User: The target is Glutaredoxin 1, with this sequence: MDATIYTKENCVFCTRAKAVLEPYNPKILKLDEDFNREQFFEVFPTAKTFPQIIINGEKIGGFTELEQWMAFNKPDDSF

The starting minibinder is: SLLEDEAAVDNMVREFVNNIIKLVNQGNYKEALNVLQDDRDQLLAYVKWKVPRKVAAVERLLDTLEEIVKELVAASGASGGGG

Predicted structure:
């Protein structure tokens, strides 16, 4: 799984997204460190929230969409 | 499970509020207001998805917190002269 998380500072949903994806070693990009808002809107022209997540090259949306995606696409069964 | 969902919502709301309080304690009132306004709808959507019955209570909490932070922003601008 290739995962990228666009994050910002002071963002609790970004912290949760990083925790969810931690086992897969996601690429973590930070606003004002790795990109600016102009670059962000070029990639996500309609997004209004952080985080924004890309999995296997597909934009899946924010944290809620990530949780839904994981529920349908779990790599293995949980105990 | 419903118990896990309730705990997840309680933890997320607590972390959200604690983050705002941290920014206020640092004197960063404008950033606290920005975070609150930017992430409000996402938090409410999360609560609605996990534990719909808590949406009204969380919304009231966020409204109260936003009123407080807006007053801190206004007071800091008046006293600091933008400085």
């Amino acid at each position: 799984m290739d995962a990228t998380i666009y994050t910002k500072e002071n963002c609790v949903f970004c912290t949760r997204a990083k925790a969810v994806l931690e086992p897969y070693n996601p690429k973590i990009l930070k606003l004002d460190e790795d990109f600016n808002r102009e670059q962000f809107f070029e990639v996500f022209p309609t997004a209004k929230t952080f985080p924004q997540i890309i999995i296997n090259g597909e934009k899946i949306g924010g944290f809620t969409e990530l949780e839904q995606w994981m529920a349908f696409n779990k790599p293995d069964d949980s105990f | 499970s419903l118990l896990e969902d309730e705990a997840a919502v309680d933890n997320m709301v607590r972390e959200f509020v604690n983050n705002i309080i941290k920014l206020v304690n640092q004197g960063n009132y404008k950033e606290a207001l920005n975070v609150l306004q930017d992430d409000r709808d996402q938090l409410l959507a999360y609560v609605k998805w996990k534990v719909p019955r808590k949406v009204a209570a969380v919304e009231r909490l966020l409204d109260t917190l936003e009123e407080i932070v807006k007053e801190l922003v206004a007071a800091s601008g008046a006293s600091g002269g933008g400085g």

Advisor: All structures and effects discussed here come from comparing computed models of the complex, and none is measured.

User: Binder A8 and N19 sit in helix 1. A8 has no steady contact, while N19 hydrogen-bonds to the backbone of target N10 and rests on target V12. Would A8Y+N19L bind more weakly or more strongly?

Advisor: More strongly, by prediction, so this mutant becomes the template, the best design so far. Y8 reaches target R16 and F63, L19 lies against N10, and binder Y46 gains a hydrogen bond to target E67. The added packing may outweigh the loss of N19's hydrogen bond and two salt bridges to target K8.

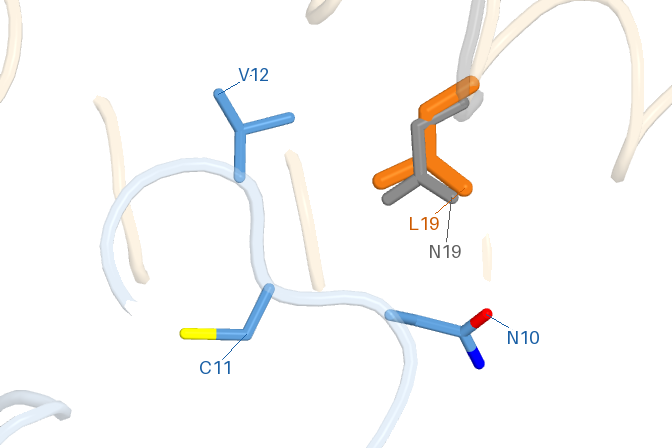
N19L beside target N10, C11 and V12, with the old side chain gray, the new one orange and target residues blue. Only one of the repeated predictions is pictured each time, with dashes for its possible hydrogen bonds; only those that persist from model to model count as bonds in the text.

User: Binder M12 nestles against target F13, R16 and F63, L23 touches target N10, and K50 pairs with target E67. Does M12E+L23T+K50N reduce affinity?

Advisor: Yes, sharply in the prediction, which finds no reliable binding position. Placing a charge against two aromatic rings is a plausible cause, though the other changes could contribute.

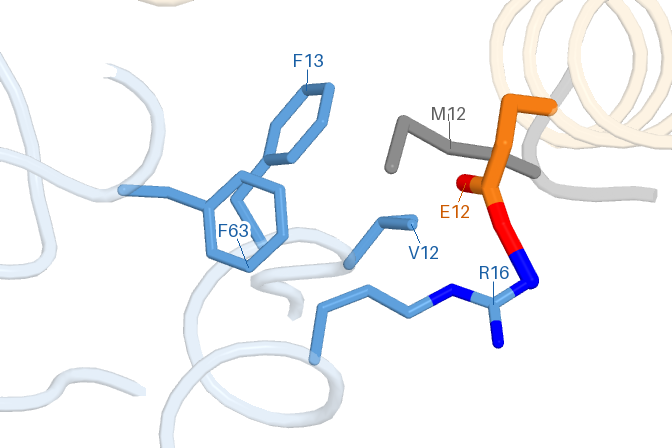
M12E with target V12, F13, R16 and F63.

User: In binder helix 1, F16 covers target V12 and L23 meets target N10. How does F16L+L23Y alter the interaction?

Advisor: The modelled interaction is greatly diminished. Y23 hydrogen-bonds to N10, but binder E31 loses its own bond there, and L16 only grazes V12. One polar contact replaces another while hydrophobic cover shrinks, which may explain the loss.

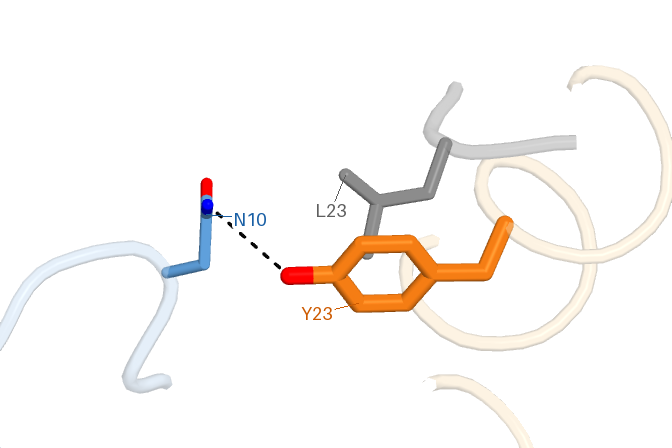
L23Y beside target N10.

User: Binder L19 rests on target N10, L43 on target F13, and K50 pairs with target E67. What is expected of L19F+L43A+K50R?

Advisor: Binding is likely much impaired. F19 spreads over target N10, C11 and V12, while A43 and R50 keep their partners. However, binder Y8 leaves target R16 and F63, and M12 leaves F63. Extra bulk at one end and less in the middle may tilt the binder.

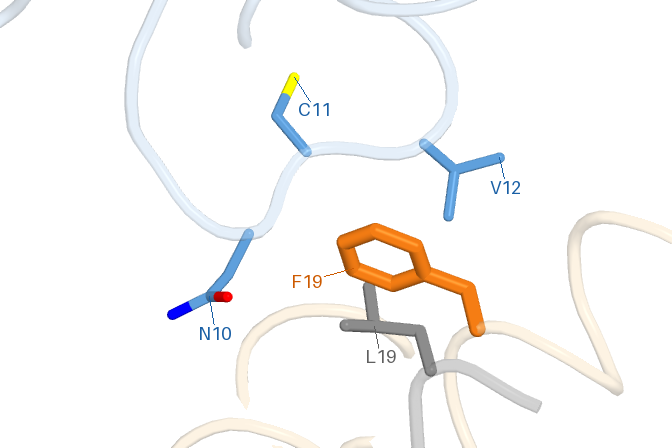
L19F with target N10, C11 and V12.

User: Binder Y8 lies against target R16 and F63, and P52, in helix 3, has no steady contact. How would Y8A+P52A fare?

Advisor: Far worse than the template, as modelled. A8 only brushes R16, and A52 makes no steady contact. The missing ring could matter, but so could losing a proline that may shape the start of helix 3.

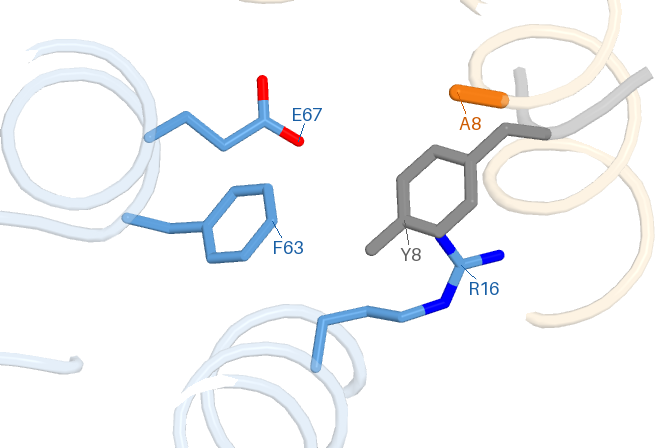
Y8A with target R16, F63 and E67.

User: Binder N11 skims target R16, M12 contacts target F13, R16 and F63, and L43 contacts F13. Would N11Q+M12A+L43M bind more weakly or more strongly?

Advisor: Much more weakly, the prediction says. Q11 and M43 keep similar contacts, but A12 retains only R16. Binder Y8 also loses F63, and Y46 loses target E67. Alanine is probably too short to fill the space beside the target's phenylalanines.

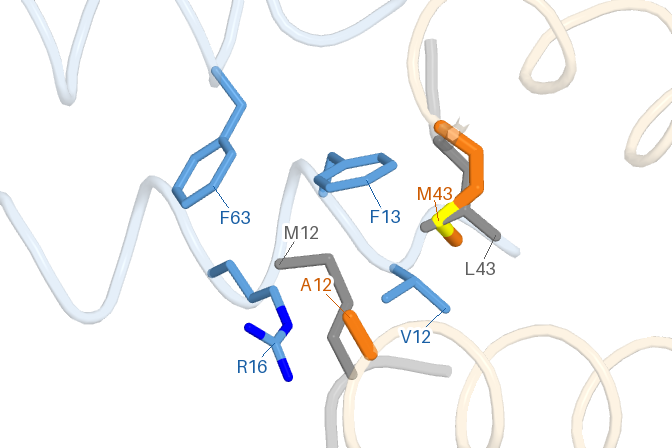
M12A and L43M with target V12, F13, R16 and F63.

User: Binder M12 sits on target F13, R16 and F63, while V35, in helix 2, hardly reaches target N10. Does M12E+V35H reduce affinity?

Advisor: Yes, the predicted drop is large, with no convincing complex. Both mutants carrying M12E behave this way, suggesting that this greasy patch disfavors a carboxylate, although neither isolates the change.

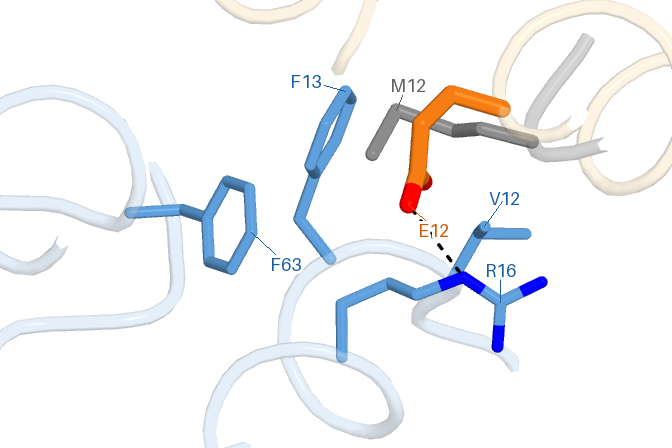
M12E among target V12, F13, R16 and F63.

User: In binder helix 2, E31 hydrogen-bonds to target N10 and L43 leans on target F13. What does E31N+L43Y do to the interaction?

Advisor: It leaves the predicted interaction about the same, so the template stays. Y43 still meets F13, while N31 barely reaches N10. Binder Y8 loses target F63, but N11 bonds to target R16 and D39 pairs with target K8, perhaps compensating.

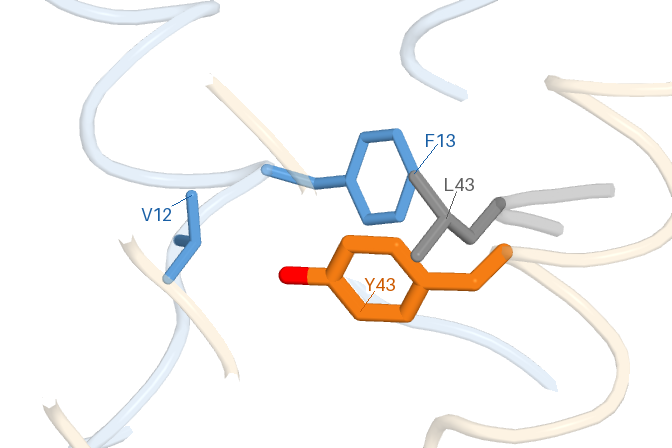
L43Y with target V12 and F13.

User: Binder E31 bonds to target N10, and V35 grazes it. Q42 lies on target F13 and hydrogen-bonds to the backbone of target F50. What is expected of E31D+V35Y+Q42P?

Advisor: Binding is likely severely impaired, and the model cannot place the binder confidently. Proline is the natural suspect, since it cannot make glutamine's hydrogen bond and tends to kink a helix.

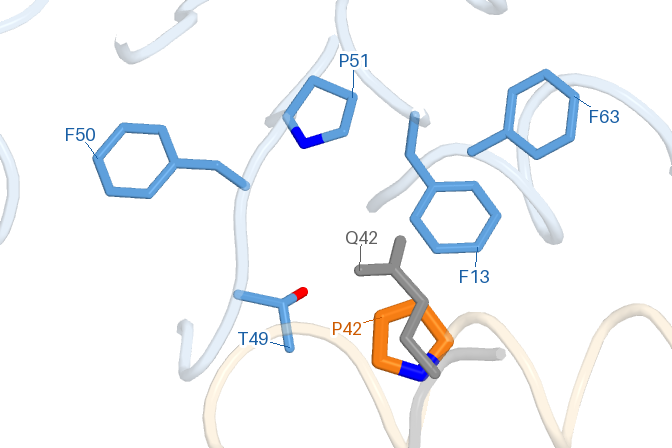
Q42P with target F13, T49, F50, P51 and F63.

User: Starting again from binder V35 near target N10, and Q42 on target F13 and the F50 backbone, how would V35T+Q42K fare?

Advisor: Far worse, by prediction. T35 stays at the fringe, and K42 touches target F13 and T49 but loses the backbone bond. Lysine probably substitutes poorly for a neutral amide that can both donate and accept hydrogen bonds.

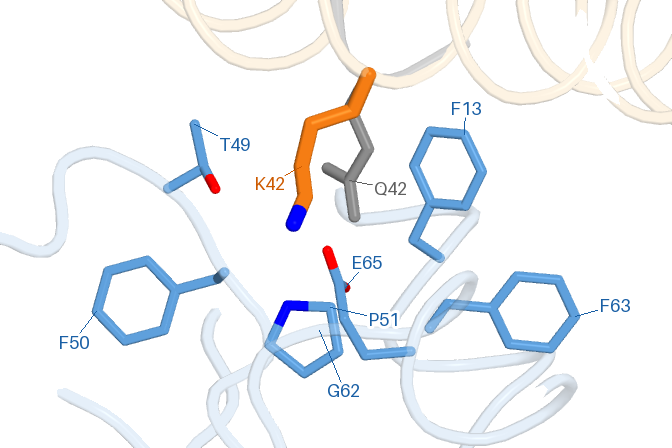
Q42K with target F13, T49, F50, P51, G62, F63 and E65.

User: Binder N11 lightly touches target R16, and L19 rests on target N10. Would N11W+L19T bind more weakly or more strongly?

Advisor: Much more weakly in the model, despite regained salt bridges to target K8. W11 lies on R16 and T19 keeps N10, but binder E15 loses its salt bridge to R16 and M12 loses target F63. The bulky indole may displace the arginine, and threonine suits helices less well than leucine.

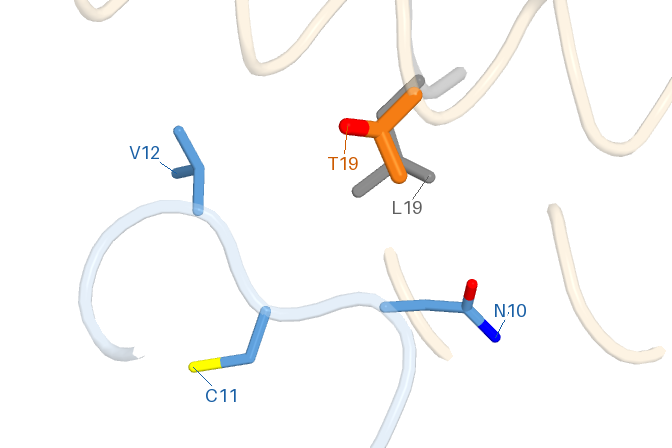
L19T with target N10, C11 and V12.

User: Binder N28 is in a loop without steady contacts, and W49, in helix 2, covers target T64, E67 and Q68. Does N28K+W49Y reduce affinity?

Advisor: No, it raises the predicted affinity, and this becomes the template. Y49 keeps T64 and hydrogen-bonds to Q68, binder D39 pairs with target K8, and M12 slips off target F63. Tyrosine's hydroxyl may suit this polar stretch of target helix, though K28 could help indirectly.

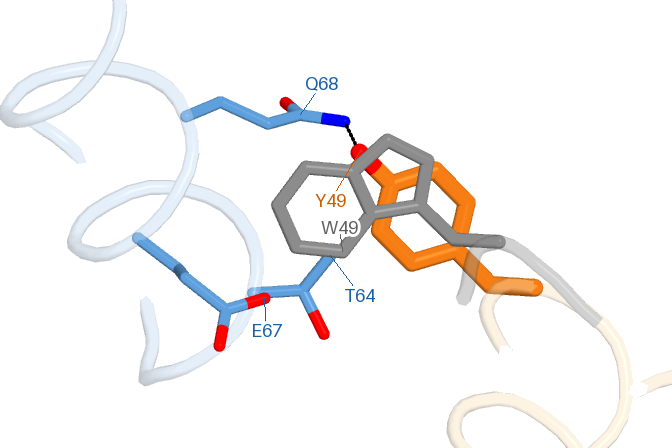
W49Y with target T64, E67 and Q68.

User: Binder L23 meets target N10, while Y46 contacts target F13 and F63 and hydrogen-bonds to target E67. How does L23S+Y46R alter the interaction?

Advisor: It is greatly diminished in the prediction, leaving no dependable binding arrangement. Arginine could pair with E67, but probably cannot replace a ring against two phenylalanines. Serine also removes leucine's bulk.

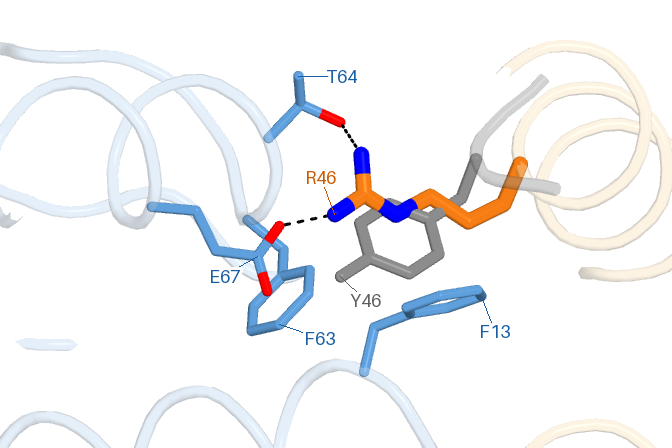
Y46R with target F13, F63, T64 and E67.

User: Binder Y8 still lies on target R16 and F63, and S79, near the binder's C-terminus, has no steady contact. What is expected of Y8A+S79A?

Advisor: Binding is likely comparable, and the template stays. A8 scarcely reaches R16, but binder M12 recovers F63 and L19 picks up target V12. The ring seems dispensable here, so the earlier loss with Y8A may reflect P52A or the different template.

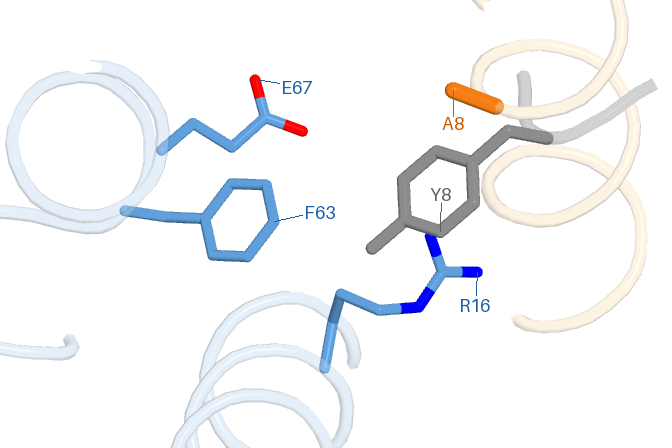
Y8A near target R16, F63 and E67.

User: Binder E15, in helix 1, touches target V12 and forms a salt bridge with target R16. A45 and S79 have no steady contacts. How would E15D+A45D+S79A fare?

Advisor: Better, as modelled, so all three changes enter the template. D15 keeps the salt bridge but leaves V12, and binder N11 gains a backbone hydrogen bond to R16. The shorter acid may position the arginine better. D45 and A79 make no steady contacts, so their share is unclear.

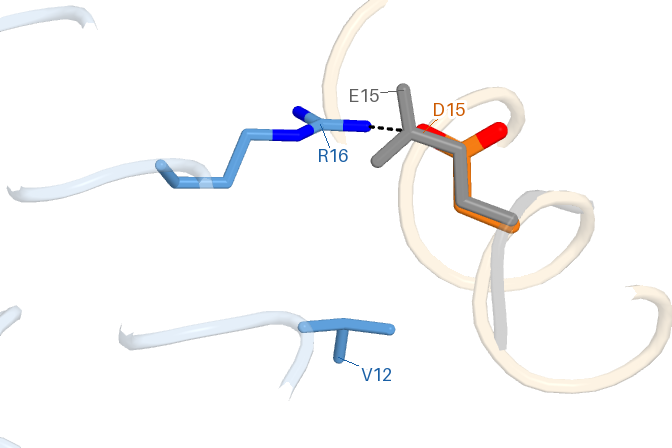
E15D with target V12 and R16.

User: Binder L23 rests on target N10, and D39, in helix 2, pairs with target K8. Would L23F+D39T bind more weakly or more strongly?

Advisor: Probably neither; the predictions are roughly equal, and the template stays. F23 keeps N10, while T39 just brushes target V12. Binder D38 takes over the salt bridge to K8, so a neighboring acid apparently suffices.

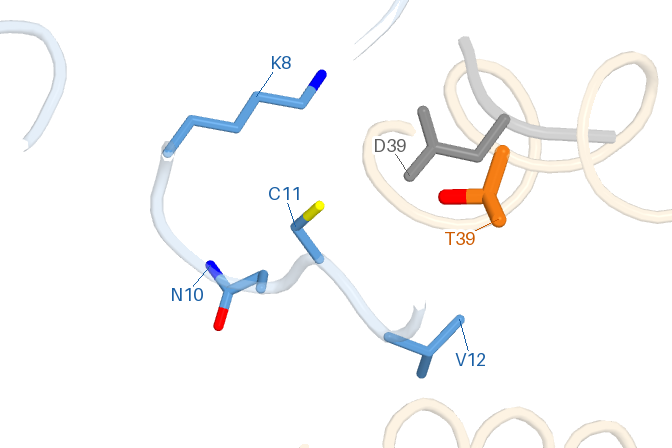
D39T with target K8, N10, C11 and V12.

User: Binder M12 contacts target F13 and R16, while Q42 touches target F13 and T49 and bonds to the F50 backbone. Does M12Q+Q42N reduce affinity?

Advisor: Yes, by a large predicted margin. N42 preserves those contacts, but Q12 keeps only F13. Binder Y8 loses R16 and F63, and N11 loses its bond to R16. A polar residue at 12 may loosen helix 1, though the shorter amide at 42 could also shift the binder.

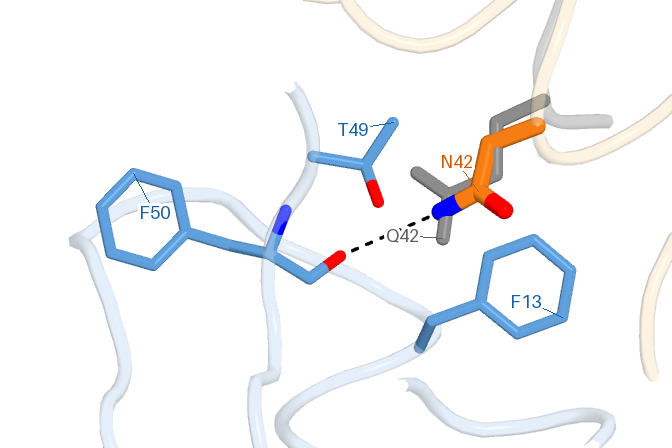
Q42N with target F13, T49 and F50.

User: Binder Q42 has those same contacts, and neighboring L43 leans on target F13. What does Q42W+L43M do to the interaction?

Advisor: The computed interaction is much diminished. Both new residues touch F13, and W42 retains target T49, but the bond to the target F50 backbone disappears and binder Y8 leaves target R16. Bulk apparently cannot replace a well-placed amide.

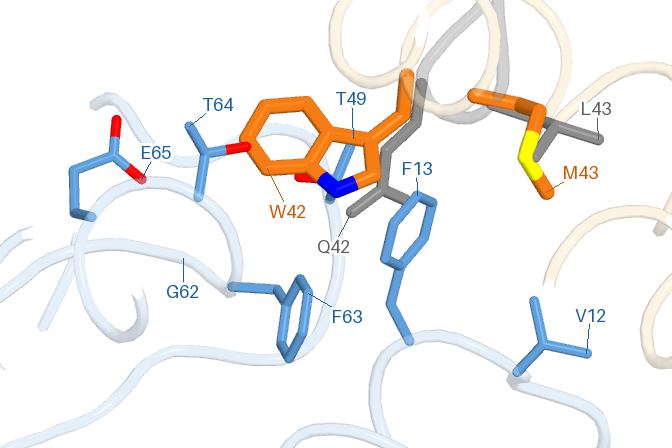
Q42W and L43M with target V12, F13, T49, G62, F63, T64 and E65.

User: Binder F16 covers target V12, D39 pairs with target K8, and Y49 touches target T64 and bonds to Q68. What is expected of F16Y+D39Y+Y49W?

Advisor: Binding is likely much impaired. Y16 stays on V12, Y39 trades the salt bridge for contact with target C11, and W49 touches T64 and Q68 without the hydrogen bond. Losing both polar links may be responsible, as may a hydroxyl beside nonpolar V12.

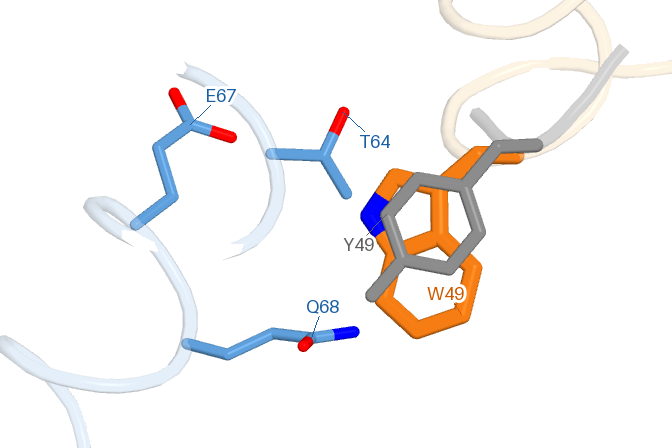
Y49W with target T64, E67 and Q68.

User: Which design is best overall?

Advisor: The one carrying A8Y+E15D+N19L+N28K+A45D+W49Y+S79A, with a confidently modelled interface and far better predicted binding than the start: SLLEDEAYVDNMVRDFVNLIIKLVNQGKYKEALNVLQDDRDQLLDYVKYKVPRKVAAVERLLDTLEEIVKELVAASGAAGGGG

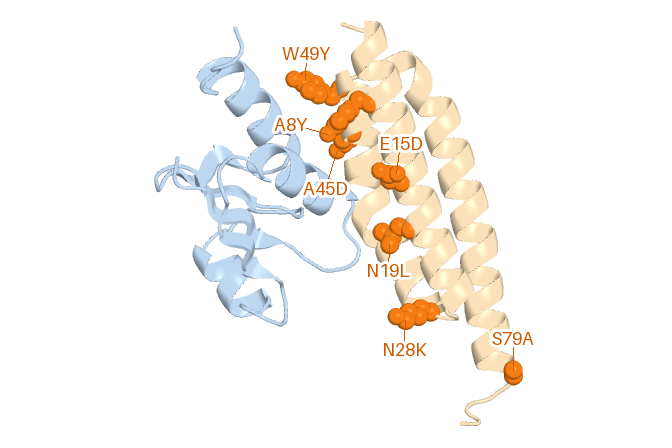
The final complex, with the target pale blue, the binder pale orange and side chains that differ from the start as orange spheres.

User: What does this target want from a binder?

Advisor: The predictions favor hydrophobic cover over target V12, F13 and F63, supplied by binder M12, F16, Y46 and leucine, or possibly tyrosine, at 43. They also favor glutamine at 42, bonded to the target F50 backbone.

Around that core, they favor binder D15 for target R16, an acid at 38 or 39 for target K8, Y49 for target Q68 and K50 for target E67. Leucine at 19 and leucine or phenylalanine at 23 suit target N10, while binder Y8 appears optional.

They disfavor small or polar residues at binder position 12, arginine at 46, and every replacement tried at 42. Because changes always come in groups, these single-position preferences remain inferences.